Substitutions in a minibinder against a ferredoxin domain protein

The target, a (2Fe-2S) ferredoxin domain-containing protein from Galactobacillus timonensis, or possibly one domain of it: MINVEICIGSACYVKGSSRIVEIMKEMVADHHWEDRVSLKGAFCMKACQAGMGLGVRVNGELLDGVTLENARSLVEAKVQELMV

The starting design, a 93-residue minibinder: SNNVRINFIVESPKGRVEMPVEVEDPTEEDVRDMPYAMIHFVERMLGVKLSEKEIDEIVEEVIELAKEEPSIEDKMKKAADELNKILKEKLNQ

A model of the two together, with the target as the first chain:
Amino acid sequence: MINVEICIGSACYVKGSSRIVEIMKEMVADHHWEDRVSLKGAFCMKACQAGMGLGVRVNGELLDGVTLENARSLVEAKVQELMV
Amino acid sequence: SNNVRINFIVESPKGRVEMPVEVEDPTEEDVRDMPYAMIHFVERMLGVKLSEKEIDEIVEEVIELAKEEPSIEDKMKKAADELNKILKEKLNQ
């Protein structure tokens, strides 16, 4: 099981983390990854405050520079890498 | 430092939502912010929508129920427990 954590703290919500949740749900459905990928919320990952973009972790690794525009491709690449 | 760990899990007919919380040296702001974040994540994961008024009322209730807890950690845990009860009721309607 690959864990994708999305920061849901107040600062990240202003930056669009709720839209990231929708994007990740679409990604999981499109690939039929429901039994391989677990989407979880996370409170206070601090990525938003550190200027590293929107807070997203894949198996504990905080992704650098996540935006609404690149979130799907960055997470897809990481998940596919971890699958094999 | 003081780490608060909560594993927030809501199971309902609409689905299961998990939101691990880990906060290093939590503040009174975290006590208020955490329930809002939990509700918003549940809304997005399960495709449900609560009005802003409903969300404010739920958060005020869980904070009121937790206000007598002796520490910020205990307040957060109590608020999460009470929020879980309220959300389970709303999701079963």

The site combines a target strand, running through Leu39, Lys40, Gly41 and Phe43, with loop residue Ile8 and the helical residues Tyr13, Ser18, Val21 and Lys25. The binder lays its second strand, from Glu18 to Val23, beside the target strand, while its first helix, from Asp30 to Met45, covers the largely hydrophobic surface alongside. All structures and binding effects here come from computation, not measurement.

The first candidate changes binder Asp33 to Arg and is predicted to bind about as well as the start. Asp33, in the helix, rests against target Phe43, whereas the arginine only grazes that ring and target Ser10. Binder Val23 also loses target Cys44. Reversing the charge seems to matter little here, and the start is kept.

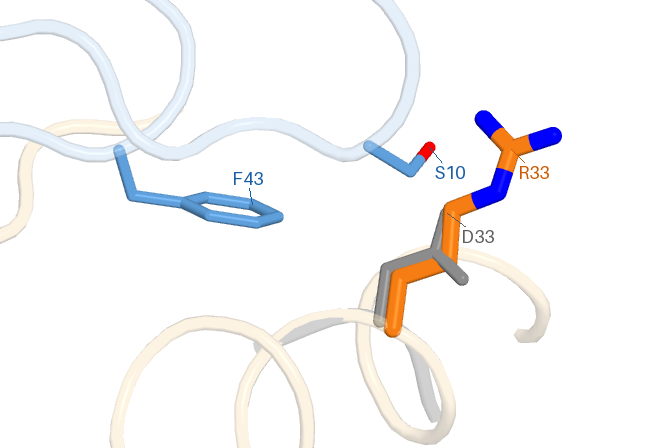
Binder Asp33 to Arg near target Ser10 and Phe43, with the old side chain gray, the new one orange and target residues blue. In every panel, a dashed line is a polar contact in that particular model; only those that persist from model to model count as bonds in the text.

Changing binder Phe41 to Glu is expected to hurt badly. The phenylalanine reaches from the helix to target Ile8, Val21, Lys40 and Gly41, and with glutamate the binder cannot be placed reliably. The likely cost is trading a large hydrophobic ring for a charge that would have to give up its water.

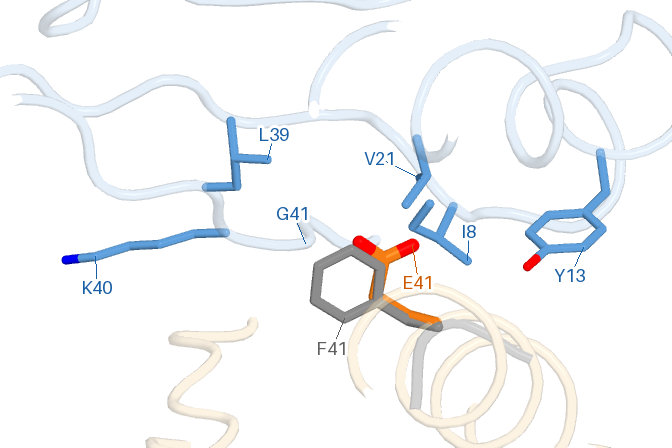
Binder Phe41 to Glu, overlaid on the earlier pose, among target Ile8, Tyr13, Val21, Leu39, Lys40 and Gly41.

With binder Met45 to Arg, the design is predicted to bind far worse. Met45 lies on target Val21 and Leu39 and has a backbone hydrogen bond to target Lys25. The arginine version has no dependable bound arrangement, plausibly because a positive charge suits neither that nonpolar patch nor the nearby lysine.

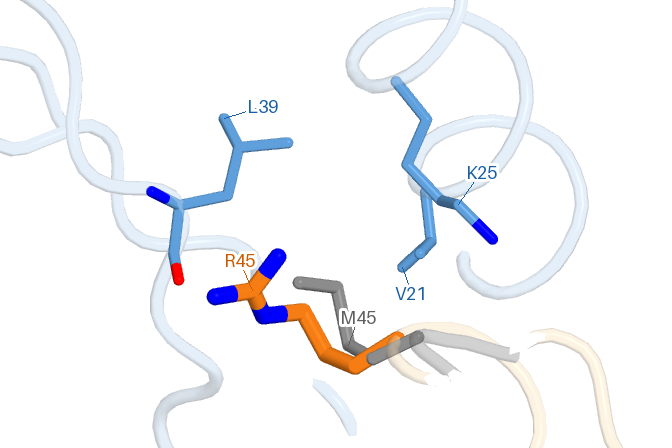
Binder Met45 to Arg, overlaid on the earlier pose, beside target Val21, Lys25 and Leu39.

Binder Pro20 to Met, in the strand, is expected to help. Proline leans on target Lys40, while methionine forms backbone hydrogen bonds with target Gly41 and Phe43. Binder Glu22 also joins the backbone of Phe43, although binder Val23 loses target Cys44. Proline has no amide hydrogen to donate, so removing it probably lets the two strands pair over a longer stretch. This becomes the best design so far.

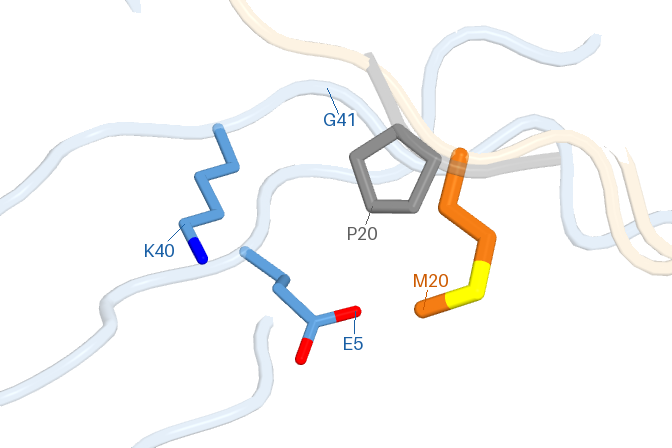
Binder Pro20 to Met with target Glu5, Lys40 and Gly41.

The next candidate combines binder Met20 to Val with His40 to Arg and is predicted to bind better. Valine keeps the backbone pairing and adds contact with target Ala42. His40 has no steady partner in the preceding design, whereas Arg40 lies against target Tyr13. Binder Glu22 ends up near the like charge of target Glu5. Valine suits strands and arginine packs well on aromatic rings, so either could explain the gain. Both are carried forward.

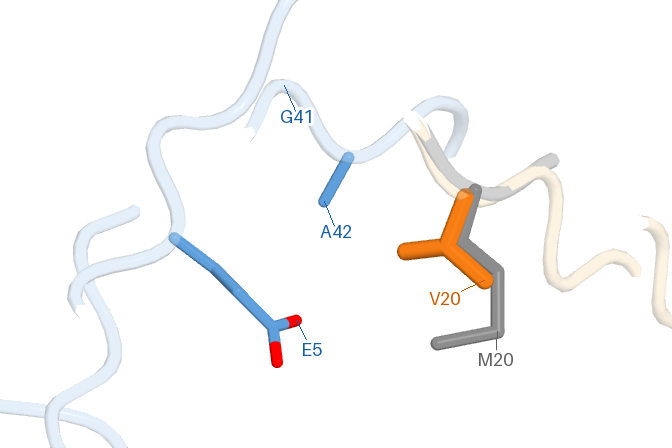
Binder Met20 to Val with target Glu5, Gly41 and Ala42.

Binder Glu22 to Pro is predicted to bind much worse than the best design so far. Despite its closeness to target Glu5, the glutamate pairs with the backbone of target Phe43 and forms a salt bridge with target Arg57. Proline merely brushes Phe43. It appears to remove both the strand pairing and the charge attraction at this position.

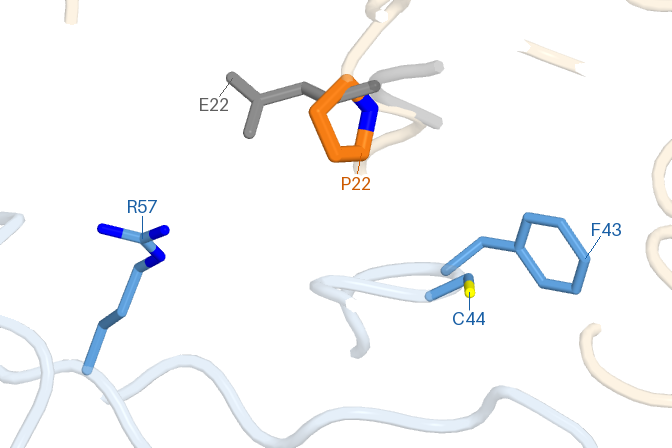
Binder Glu22 to Pro beside target Phe43, Cys44 and Arg57.

Together, binder Asp33 to Asn and Arg44 to Leu are expected to hurt. Asn33 gives up target Phe43 and only skims target Ser10. Leu44 retains the arginine's contacts with target Ser18 and Val21 and the backbone hydrogen bond to Lys25. Elsewhere, binder Met45 loses target Val21, and binder Glu22 moves away from target Glu5. Looser helix packing may be responsible, but neither substitution can be singled out.

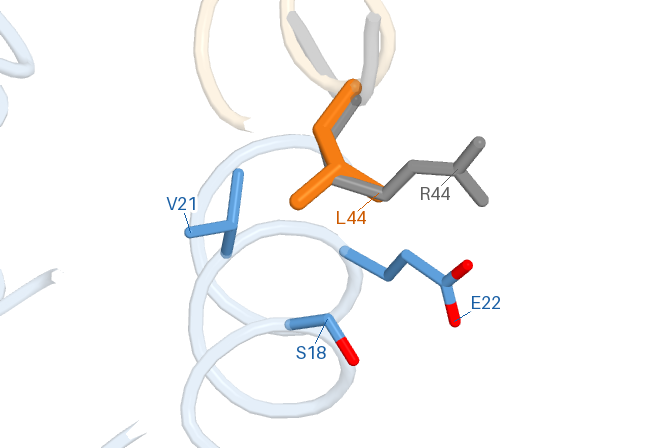
Binder Arg44 to Leu with target Ser18, Val21 and Glu22.

A candidate pairing binder Glu22 to Pro with Asp33 to Glu is predicted to bind far worse. Glu33 stays on target Phe43 and adds a hydrogen bond to target Ser10. Pro22 again loses the backbone pairing and the bridge to target Arg57, and binder Glu18 loses its bridge to target Lys40. The proline causes a large drop alone, and Glu33 does not rescue it.

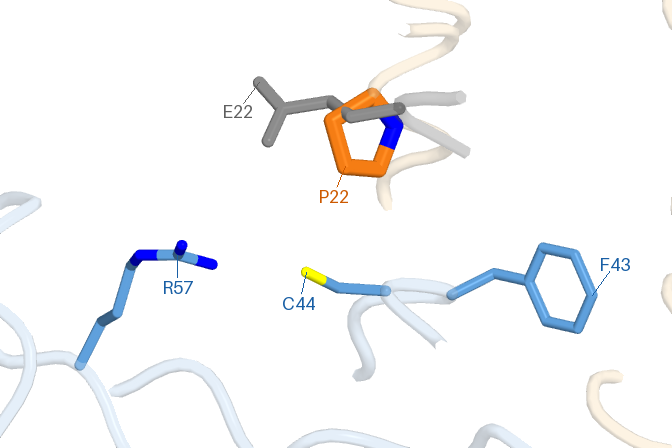
Binder Glu22 to Pro in the paired candidate, near target Phe43, Cys44 and Arg57.

In the helix, binder Met38 to Ile is expected to hurt. Methionine just reaches target Ile8, isoleucine has no steady target contact, and binder Val20 loses target Ala42. So little direct contact is involved that the effect may be indirect, with a side chain branched near the backbone fitting the helix less well.

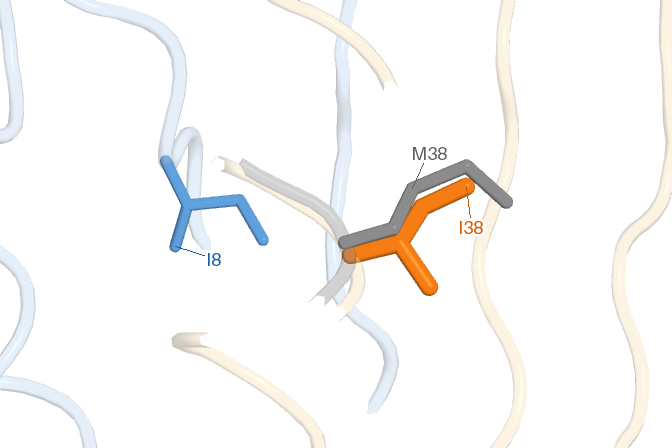
Binder Met38 to Ile near target Ile8.

Changing binder Met34 to Arg gives a design predicted to bind much worse. Both side chains lie against target Phe43. Binder Met38 now touches that ring too, and binder Glu24 gains a salt bridge with target Lys46. However, binder Glu22 loses its backbone bond to Phe43 as it leaves target Glu5, and binder Val20 loses target Ala42. Accommodating a charge beside the ring may disturb the strand pairing more than the new contacts can repay.

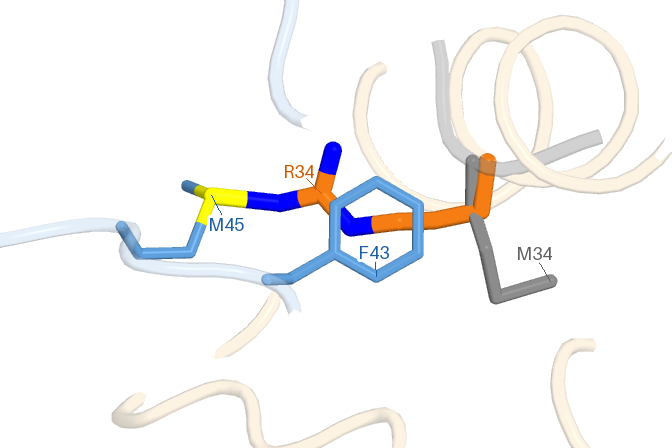
Binder Met34 to Arg with target Phe43 and Met45.

Binder Pro13 to Lys, in a loop, is predicted to bind better. Neither residue touches the target consistently, so the contacts do not explain the gain. Lys13 joins Val20 and Arg40 in the best design so far.

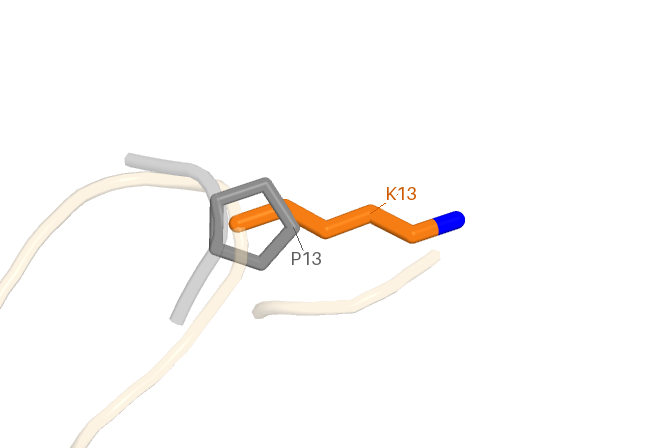
Binder Pro13 to Lys, with no target residue close enough to draw.

Making binder Ala37 to Lys and Arg40 to Lys at once is expected to hurt greatly. Ala37 fits against target Ile8 and Phe43, while Lys37 keeps Phe43 but trades Ile8 for target Tyr13. The binder's new Lys40 hardly reaches Tyr13. Binder Asp33 gains a hydrogen bond to target Ser10, but binder Val20 and Glu22 draw away from target Ala42 and Glu5, respectively. A long, charged residue may fit poorly in the alanine's space, though the two effects are not separated.

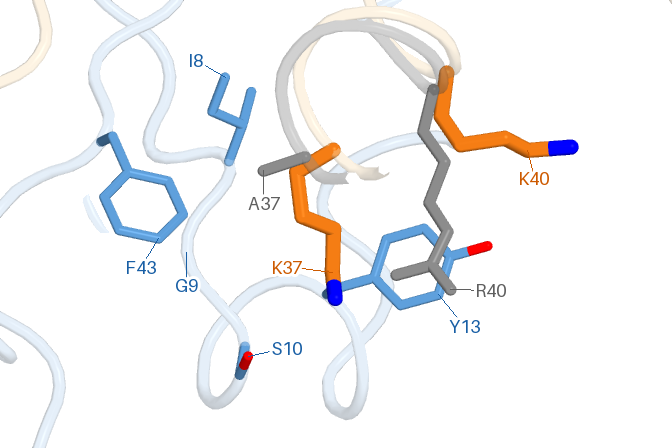
Binder Ala37 to Lys and Arg40 to Lys among target Ile8, Gly9, Ser10, Tyr13 and Phe43.

The candidate with binder Ala37 to Tyr is predicted to bind worse. Tyrosine reaches target Ser10 and Tyr13 and keeps Phe43, but like lysine it loses Ile8. This suggests that a small side chain lets the helix sit snugly against Ile8, and that touching more residues is no substitute for that fit.

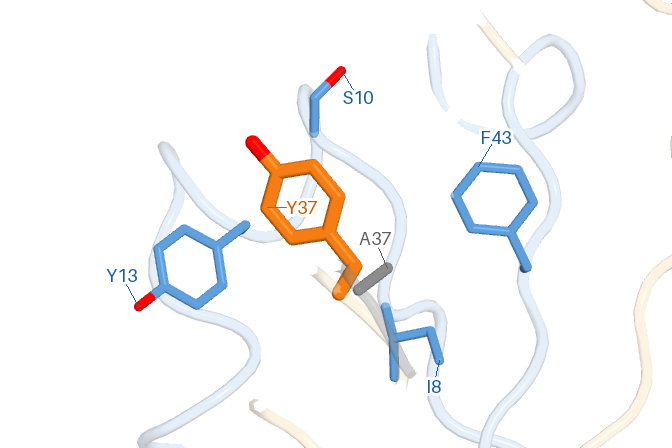
Binder Ala37 to Tyr with target Ile8, Ser10, Tyr13 and Phe43.

On the strand, binder Glu18 to Arg is expected to hurt. Arginine preserves the packing against target Lys40 and the backbone bond with target Gly41, but the salt bridge to Lys40 is gone. With the other contacts intact, the likeliest cause is the positive charge now facing a lysine.

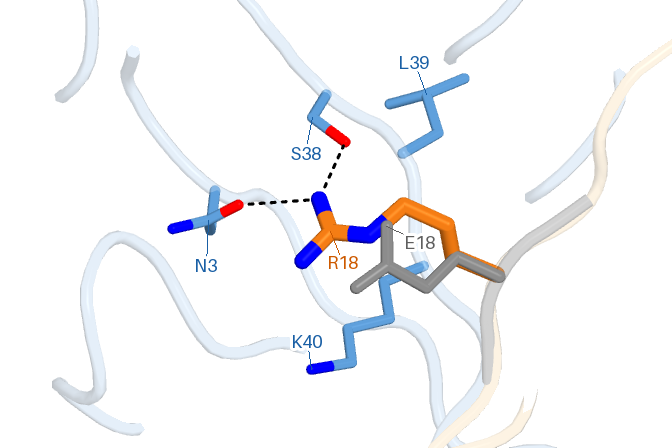
Binder Glu18 to Arg beside target Asn3, Ser38, Leu39 and Lys40.

With binder Leu46 to Gln, the design is predicted to bind worse. Leucine makes only glancing contact with target Lys25, and glutamine makes none that lasts. The neighboring binder Met45 loses target Leu39, so Leu46 may serve mainly to hold this part of the helix in position.

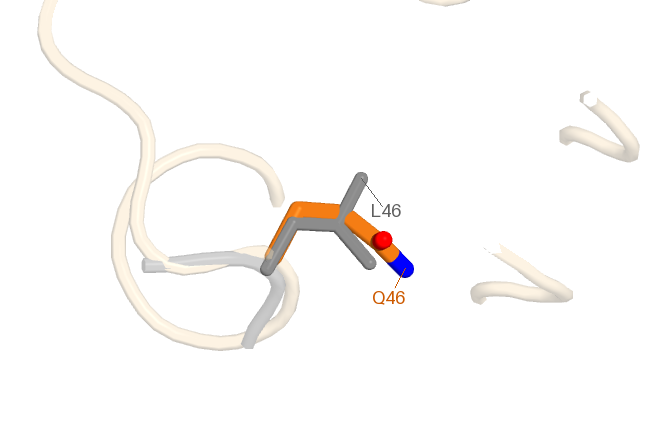
Binder Leu46 to Gln, with no target residue near enough to show.

Binder Met19 to Ser is expected to leave binding about unchanged. Methionine touches target Ile8 and Gly41, and serine keeps only Gly41. Binder Val21 loses target Phe43, but binder Met38 settles onto Ile8, which may compensate for the shorter side chain. The best design so far keeps Met19.

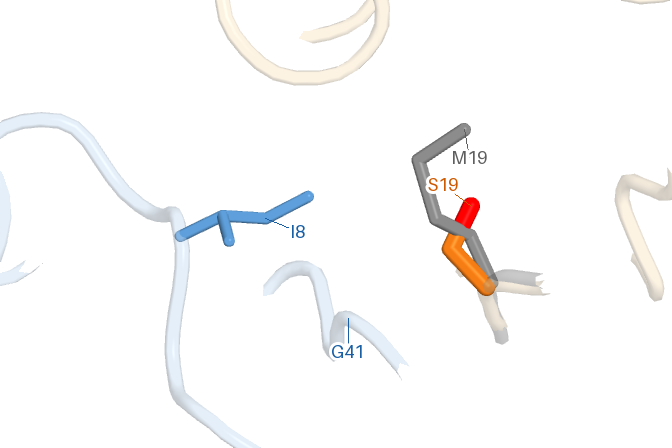
Binder Met19 to Ser with target Ile8 and Gly41.

Binder Glu22 to Pro, now in the design carrying Lys13, is again predicted to bind far worse. The backbone bond to target Phe43 and the bridge to target Arg57 give way to faint contact with target Phe43 and Met45. Binder Val23 loses Phe43, and the binder's own Met45 loses target Leu39. A new salt bridge from binder Arg5 to target Glu5 and a backbone hydrogen bond between binder Glu24 and target Lys46 apparently cannot make up the loss.

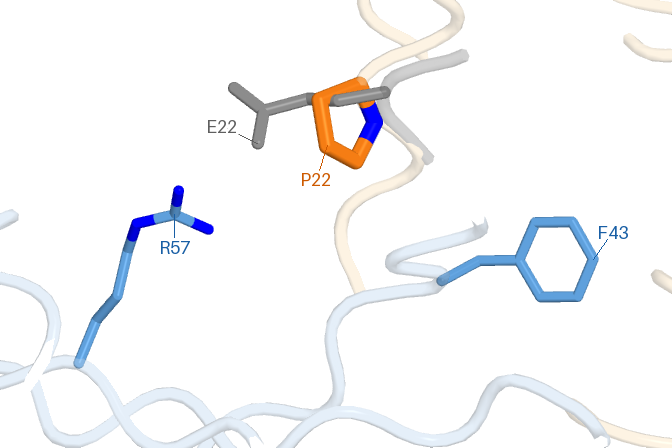
Binder Glu22 to Pro beside target Phe43 and Arg57.

Substituting binder Val20 to Gln is expected to hurt. The backbone bonds with target Gly41 and Phe43 remain, contact with target Ala42 goes, and binder Glu22 no longer sits close to target Glu5. A flexible, polar side chain probably supports the paired strand less well than valine.

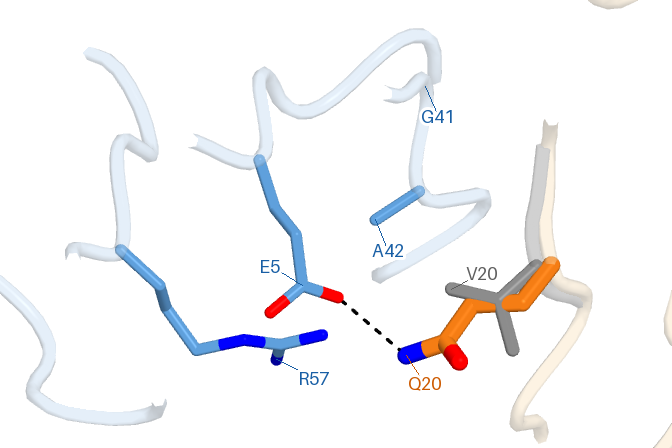
Binder Val20 to Gln with target Glu5, Gly41, Ala42 and Arg57.

Binder Val20 to Ile is predicted to bind about equally well, so valine stays. Isoleucine shows the same contact changes as glutamine, keeping the backbone bonds and losing target Ala42. That contact alone therefore cannot explain the preference. What valine and isoleucine share is a hydrophobic, beta-branched side chain, which probably steadies the strand.

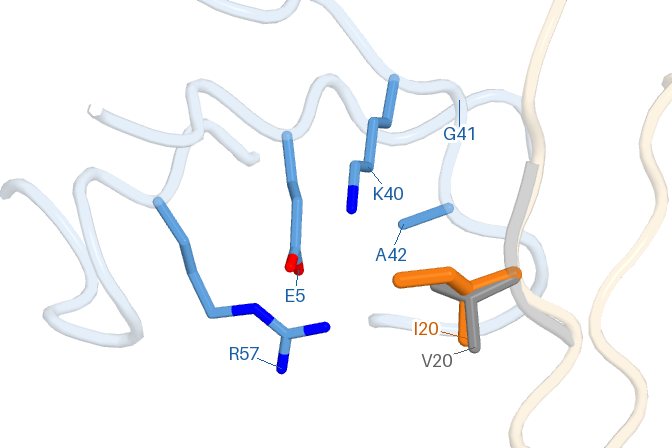
Binder Val20 to Ile among target Glu5, Lys40, Gly41, Ala42 and Arg57.

The best design overall carries Pro13 to Lys, Pro20 to Val and His40 to Arg. It is predicted to bind far better than the start, with a confidently modelled interface.

Its sequence: SNNVRINFIVESKKGRVEMVVEVEDPTEEDVRDMPYAMIRFVERMLGVKLSEKEIDEIVEEVIELAKEEPSIEDKMKKAADELNKILKEKLNQ

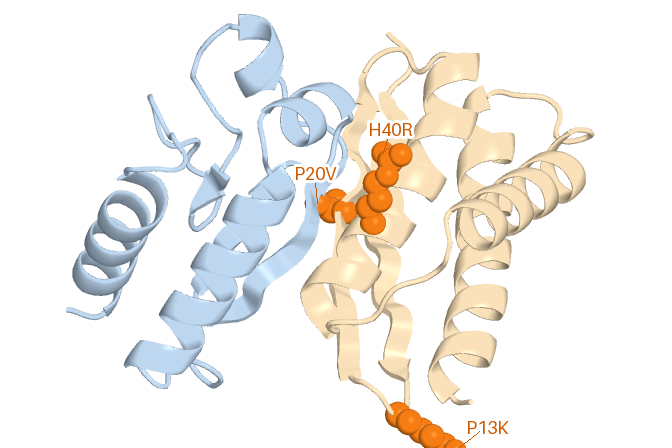
The whole final complex, with the target pale blue, the binder pale orange and the side chains that differ from the start as orange spheres.

Against this target, the predictions favor a binder strand that pairs without interruption along target Gly41 and Phe43, through binder positions 18, 20 and 22. That means avoiding proline at 20 and 22, with valine or isoleucine preferred at 20. Glutamates at 18 and 22 meet target Lys40 and Arg57, and reversing the charge at 18 is disfavored. The final model also bridges binder Glu24 to target Lys46 and binder Arg44 to target Glu22, though neither bridge is tested alone.

On the binder helix, the predictions favor a close hydrophobic fit: Met34 on target Phe43, a small Ala37 against target Ile8, and Phe41 and Met45 over the patch around target Val21, with Met38 and Leu46 in likely supporting roles. Charged replacements at 34, 41 and 45, and bulk at 37, are best avoided. Binder Arg40 on target Tyr13 belongs to a favored pair of substitutions, and Lys13 is favored over proline for reasons the contacts do not show. Binder positions 19 and 33 appear more forgiving, accepting serine and arginine, respectively, with little predicted change.